# Designing a minibinder for a Sphingomonas curlin associated repeat-containing protein

Target sequence: MTGPASLLLLIVGQVAAPAPSSAQQSVQIDQVGDAAVTATHRGGSRGAVRIDQDGDRNMADVAQMIAPPAYRPDDTAEASVAIYQRGSGNAASVRQFGMQGLMNEAILSQDGSGNIMRLEQSGAGNRAELEQTGDGNAMDARQIGDGNVLRWAQTGSGLPDLGITQTGGQTMAISQTGPGR

Starting binder sequence: MEIRIEDEKGELARILLEDSDLSVYIYEDGDYIIIEIKNSKGEVIVKISMKGKLDKVKIEIKKD

The two are predicted to dock like this:
Amino acid sequence: MTGPASLLLLIVGQVAAPAPSSAQQSVQIDQVGDAAVTATHRGGSRGAVRIDQDGDRNMADVAQMIAPPAYRPDDTAEASVAIYQRGSGNAASVRQFGMQGLMNEAILSQDGSGNIMRLEQSGAGNRAELEQTGDGNAMDARQIGDGNVLRWAQTGSGLPDLGITQTGGQTMAISQTGPGR
Amino acid sequence: MEIRIEDEKGELARILLEDSDLSVYIYEDGDYIIIEIKNSKGEVIVKISMKGKLDKVKIEIKKD
Repeated sequence: MTGPASLLLLIVGQVAAPAPSSAQQSVQIDQVGDAAVTATHRGGSRGAVRIDQDGDRNMADVAQMIAPPAYRPDDTAEASVAIYQRGSGNAASVRQFGMQGLMNEAILSQDGSGNIMRLEQSGAGNRAELEQTGDGNAMDARQIGDGNVLRWAQTGSGLPDLGITQTGGQTMAISQTGPGR
Repeated sequence: MEIRIEDEKGELARILLEDSDLSVYIYEDGDYIIIEIKNSKGEVIVKISMKGKLDKVKIEIKKD
């Protein structure tokens, strides 16, 4: 059944202005089906991106941008993103604006159809774990400052859209569960 | 602290925060319900927005 389609275009974007130090982005992509990926990294610090897509028309867009350079001769990652998408038409967007010394971390999981995730992390030590199961759901989250922790799970279809902004280093958990119990 | 949002069909969202010394302010802004959570200094540390009207939902707040 599944032939070597090889006609699919995998796009991995890097904006190259090489820093005088050894800045590095690690990108790992596992993809089955017709999907699109964009990952960009700017700045002088380390970033890690892992994207696993299974299905059609899934899109993952990751940008890791660091505040003006603080050169660091170490192996500590300052930003990481893991995106897992299963099904069709799911979209995930992560923007990380890092600060020195503390890693921002994002783990995003979509299982179903037509789900949308939007996450921005600006600062240091922020962690987000976002999960959608079902169809037509949306998440919009911003973590600004340091030490914000968010776990957010949606299970259902067409759940109410929430917009979340954290600024005070709080740990939050959000659950939304809809029809089809 | 826990915030629960419900309508006639049941629970729409459950929001948990670990701190207990927080103030909650709820209002409408255009087509949106806004929930602002402030620390003891009066700073907004969490803002939640949801499309809808306050007379169509029940919002419950539980503190320790």

The site comprises target strand residues D140, L162–Q166 and T171–T177, and loop residues P160, D161, T167, G168, Q170 and R181. The binder has 64 residues, so any higher number belongs to the target. All structures and changes in binding described here are a computational model's predictions, not experimental observations.

## 1. E18→V

E18→V is inferior to the starting design by the score and is dropped. It replaces an acidic loop residue with a small hydrophobic one. Neither sequence has a reliable predicted pose, so contacts cannot explain the difference.

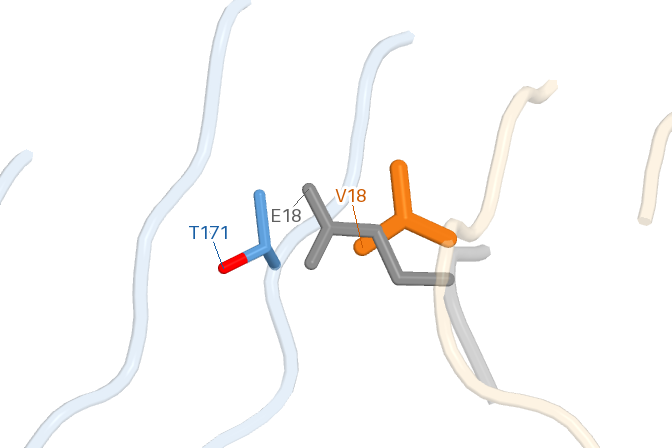
Binder substitution E18→V near target T171, with the old side chain gray, the new one orange and target residues blue. Each close-up shows one of several predicted models, with close polar atoms joined by dashes; the text follows the consensus of the predictions, so the two can differ.

## 2. I45→V

I45→V comes out ahead in the prediction and becomes the best design so far. Removing one carbon from this side chain in binder strand 5 yields a confident pose. V45 forms backbone hydrogen bonds with target T167 and G168 and rests against G168 and Q170. Valine may fit this loop more easily than isoleucine.

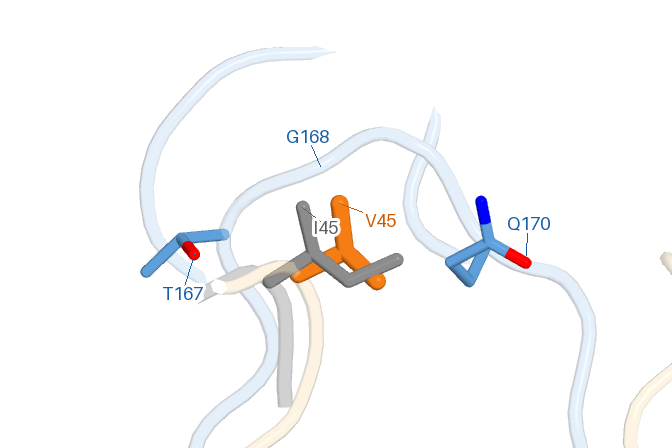
I45→V beside target T167, G168 and Q170.

## 3. V46→M

V46→M is predicted to destabilize the complex greatly and is discarded. In strand 5, V46 lies against target Q170 and M172, whereas the methionine variant has no dependable pose. The position may need a compact side chain that favors strand geometry, as valine does.

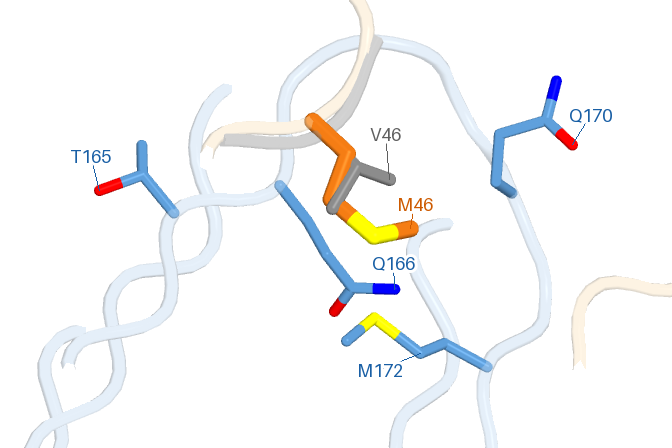
V46→M with target T165, Q166, Q170 and M172.

## 4. L12→K/E18→I/V46→L/K51→L

L12→K/E18→I/V46→L/K51→L falls far behind in the prediction, and none of it is kept. Beforehand, binder L12 contacts target P160, E18 pairs its backbone with T171, V46 meets Q170 and M172, and K51 grazes D161. Afterward, the model cannot place the binder confidently. Losing V46 is a plausible cause given round 3, but the four effects cannot be separated.

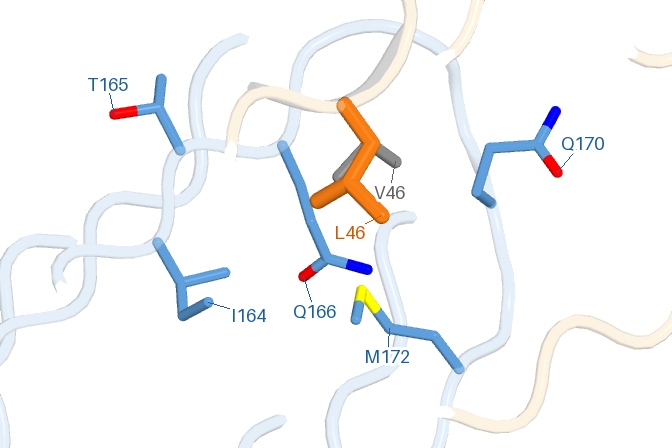
V46→L with target I164, T165, Q166, Q170 and M172.

## 5. E18→F/L22→F

E18→F/L22→F is far inferior by the score and is set aside. Binder E18 had packed and hydrogen-bonded against target T171, while L22 only brushed Q170. With aromatic rings at both loop positions, no reliable pose remains. Every variant so far with a hydrophobic residue at 18 has fared poorly, hinting at a preference for glutamate.

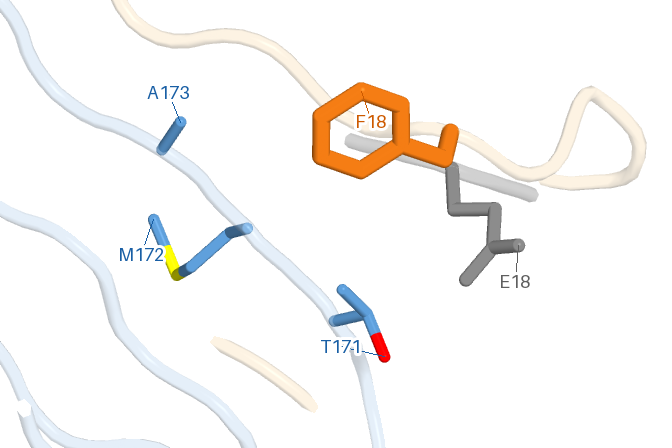
E18→F near target T171, M172 and A173, with the variant overlaid on the earlier design's pose.

## 6. K9→E/M50→L

K9→E/M50→L is predicted to stabilize the complex greatly, and both substitutions carry forward. Loop residue K9 had no consistent target contact, but E9 forms a salt bridge with target R181. In strand 5, L50 contacts L162 as methionine did. Binder L12 also reaches R181, and S49 gains a hydrogen bond to the G163 backbone. Either the charge reversal or the less flexible leucine could contribute.

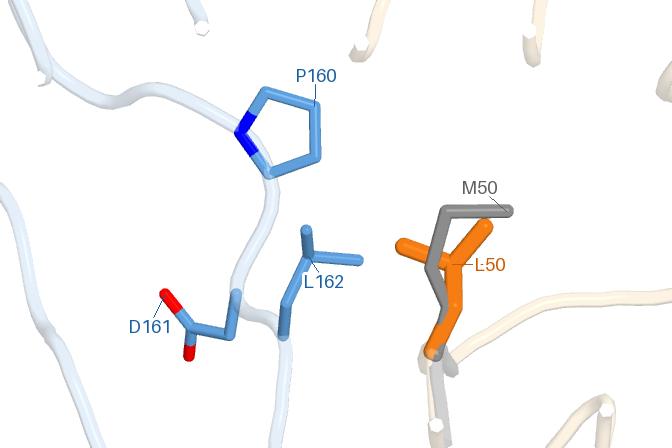
M50→L with target P160, D161 and L162.

## 7. V45→I

V45→I comes out far behind in the prediction, so valine stays. Restoring isoleucine costs the confident pose, including position 45's backbone bonds to target T167 and G168. Even the gains of round 6 do not compensate, which suggests that isoleucine's shape suits this loop poorly.

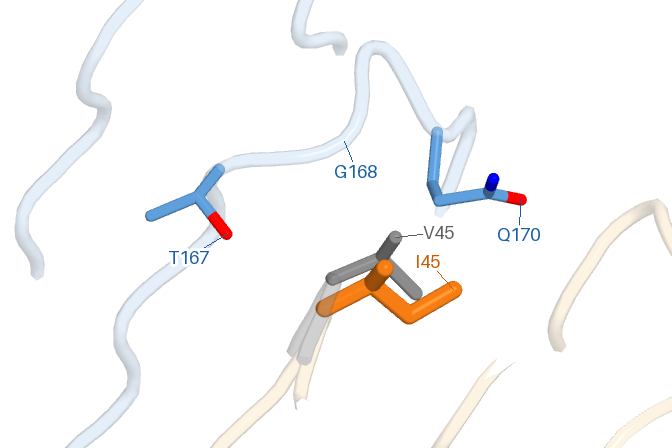
V45→I beside target T167, G168 and Q170.

## 8. A13→V/L16→E/S49→R/G52→Y

A13→V/L16→E/S49→R/G52→Y is superior by the score and becomes the best design so far. In strand 2, V13 packs against target L162 and Q176, which alanine only skimmed, and E16 preserves the backbone bond to A173. R49 gives up serine's side-chain bond to G163 but keeps the backbone pairing and forms a salt bridge with D140. Y52 lies against P160, where glycine made no lasting contact.

Binder V46 and I48 also gain contacts with target I164 and L162, respectively, and K51 pairs its backbone with D161. Fuller packing and complementary charge probably help, though no substitution can be credited alone.

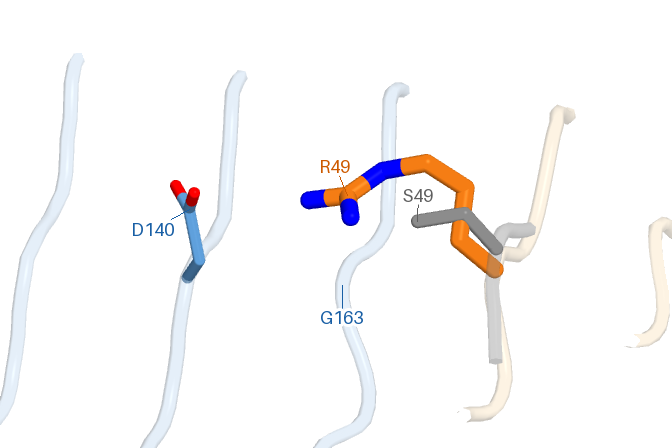
S49→R with target D140 and G163.

## 9. I15→F/K47→N

I15→F/K47→N leaves the prediction essentially unchanged and is not adopted. In strand 2, F15 extends isoleucine's contact with target I174 to L162 and M172, while N47 retains the backbone bond to T165. Binder I48 gains M172, but it and V13 both lose L162. The ring seems to redistribute hydrophobic packing without improving it.

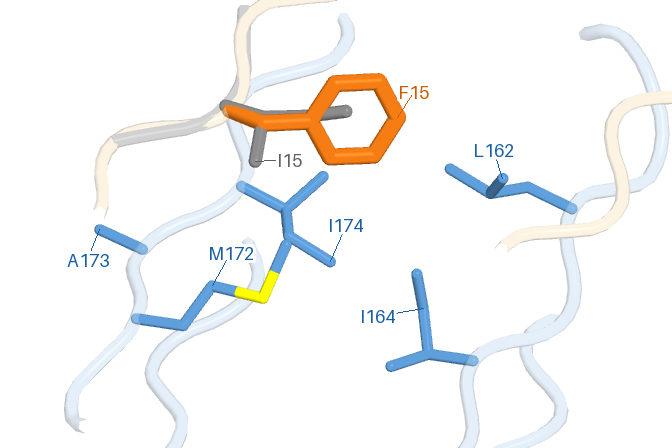
I15→F with target L162, I164, M172, A173 and I174.

## 10. E6→F/L17→T/D31→E/V45→Q

E6→F/L17→T/D31→E/V45→Q is predicted to stabilize the complex, and all four are kept. Positions 6 and 31 make no persistent target contact before or after, and T17 meets target M172 as leucine did. Q45 retains valine's backbone bonds and packing while adding hydrogen bonds to T167 and Q170. Binder L22 now rests on Q170 too.

Glutamine's flexible, polar side chain plausibly suits this loop, although its contribution is not isolated. Since it is longer than isoleucine, size alone is unlikely to explain round 7.

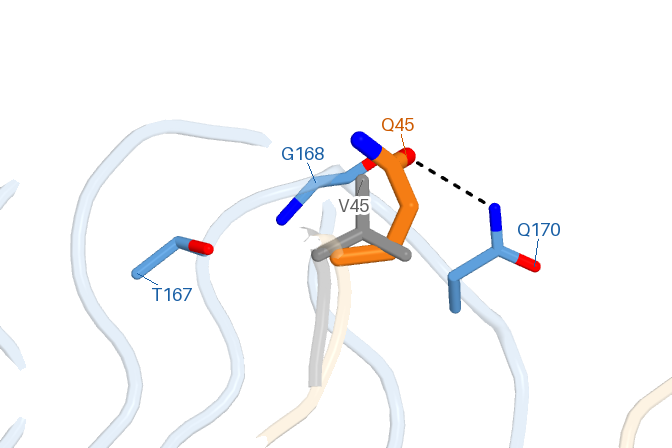
V45→Q beside target T167, G168 and Q170.

## 11. L12→I/L22→A/I37→V/I48→V

L12→I/L22→A/I37→V/I48→V is far inferior by the score and is rejected. I12 exchanges packing on target P160 for a backbone bond to T177. A22 loses Q170, V37 loses a marginal contact with M172, and V48 still meets L162 and I164.

Binder E9, E11 and T17 gain contacts with target P179, T177 and Q170, respectively. However, E18 loses its backbone bond to T171, Q45 its hydrogen bond to Q170, and V46 its packing there. Trimming several hydrophobic side chains may loosen the interface around Q170.

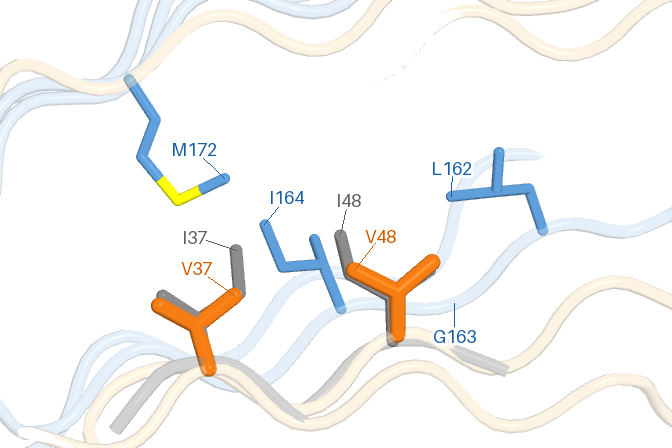
I48→V and I37→V with target L162, G163, I164 and M172.

## 12. L22→F/V44→L

With L22→F/V44→L, the design comes out behind in the prediction, so neither is retained. Both loop positions keep their contacts, F22 against target Q170 and L44 through its backbone to T167. Yet binder Q45 and V46 both lose Q170. The larger ring may displace them, though L44 could also be responsible.

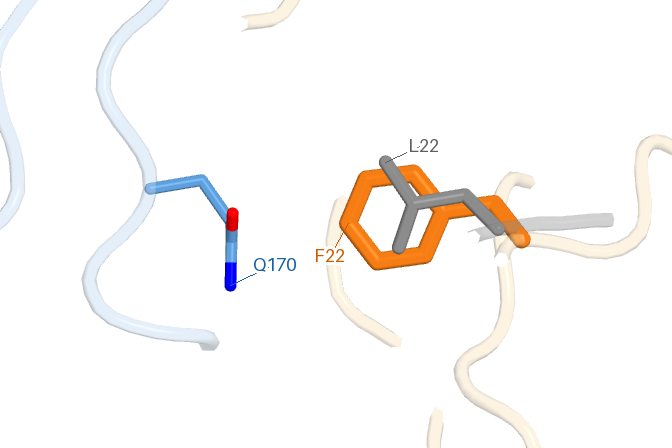
L22→F beside target Q170.

## 13. E16→Y/Q45→N/L50→N/Y52→W

E16→Y/Q45→N/L50→N/Y52→W is predicted to destabilize the complex severely and is dropped. The pose shifts, with N45 bonding to the target backbone at T165 instead of T167 and G168. Polar N50 loses hydrophobic L162, and W52 loses tyrosine's contacts with P160 and R181. Y16 keeps the backbone bond to A173 and adds packing there.

Binder T17 and D19 form hydrogen bonds to target T171, and N39 to Q170, but V13 leaves Q176 and E18 leaves T171. Weakening both ends of strand 5 together may let it slip.

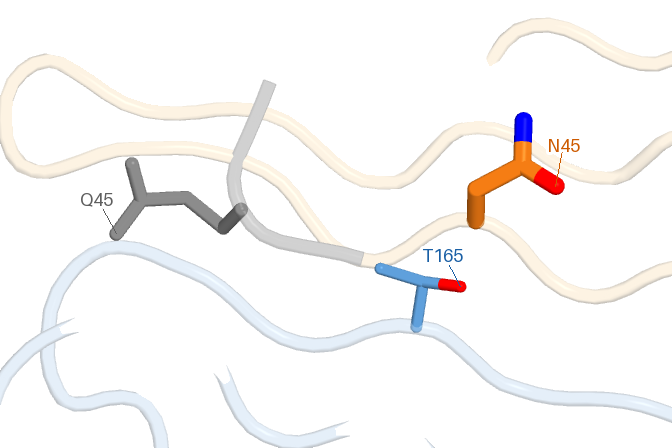
Q45→N near target T165, with the earlier binder overlaid on the variant's pose.

## 14. E9→Q

E9→Q comes out about level in the prediction, and glutamate stays. Glutamine still lies against target R181 but cannot form the salt bridge. That charge pair therefore seems dispensable in this design, and may not explain the gain in round 6.

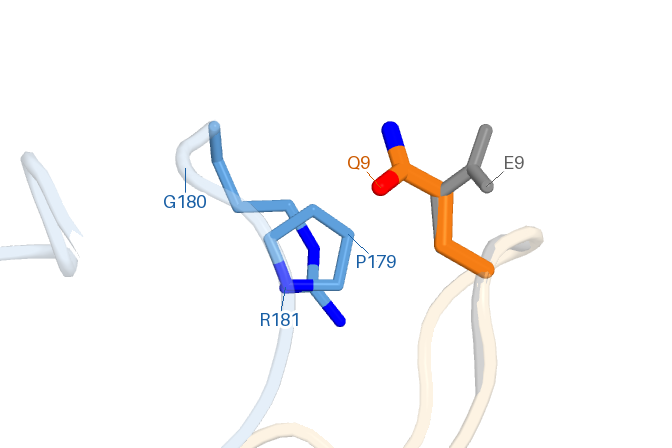
E9→Q with target P179, G180 and R181.

## 15. R14→V/K47→Y

By the score, R14→V/K47→Y is roughly equivalent to the best design so far, which stands. V14 keeps the backbone bond to target S175, and Y47 the one to T165. Both strand positions appear to bind through the main chain, which would explain their tolerance of very different side chains.

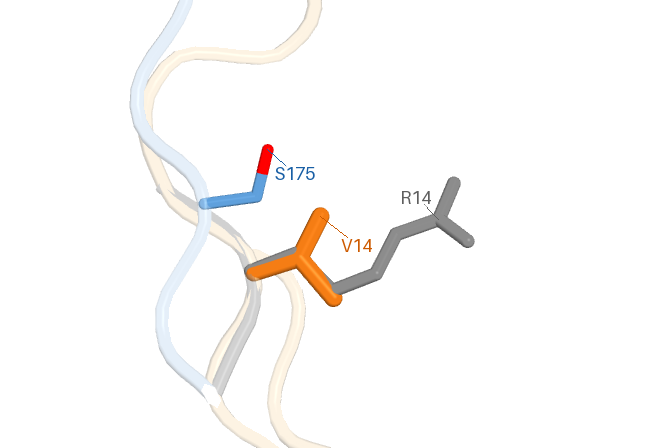
R14→V beside target S175.

## 16. V44→I

V44→I has no appreciable predicted effect on the complex and is not carried forward. Either residue hydrogen-bonds to target T167 through its backbone, and the added carbon finds no new contact.

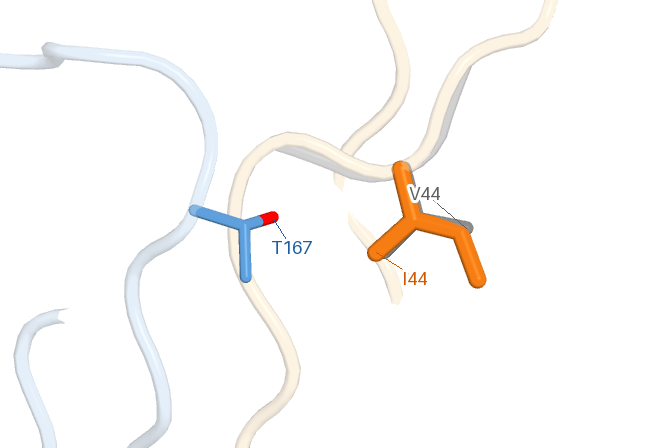
V44→I beside target T167.

## The final design

The best design overall comes from round 10 and is far superior to the start by the score, with a confidently predicted interface. It carries E6→F/K9→E/A13→V/L16→E/L17→T/D31→E/I45→Q/S49→R/M50→L/G52→Y.

Final binder sequence: MEIRIFDEEGELVRIETEDSDLSVYIYEDGEYIIIEIKNSKGEVQVKIRLKYKLDKVKIEIKKD

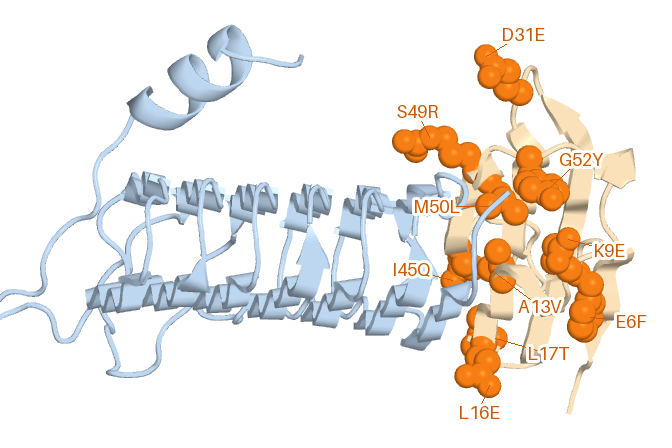
The whole final complex, with the target pale blue, the binder pale orange and side chains that differ from the start as orange spheres.

## What this target wants from a binder

The predictions favor two binder strands pairing with the target backbone. Binder positions 14, 16 and 18 bond to target S175, A173 and T171, while 45, 47, 49 and 51 follow the stretch from G168 to D161. Side chains at 14 and 47 appear flexible in identity.

Between these pairings, the model favors aliphatic V13, I15, V46, I48 and L50 against target L162, I164, M172 and I174. At one end, binder L12 and Y52 cover P160. At the other, Q45, V46 and L22 gather around Q170, with glutamine or valine preferred at 45. R49 complements target D140, and either glutamate or glutamine at 9 serves beside R181.

The clearest things to avoid in the predictions are isoleucine at 45, methionine at 46 and valine at 18. Other hydrophobic residues at 18, leucine at 46, alanine or phenylalanine at 22, and asparagine at 45 or 50 are also suspect, but were tested only in combinations. Extra contacts are not favored when they cost the existing backbone pairing or the packing around Q170.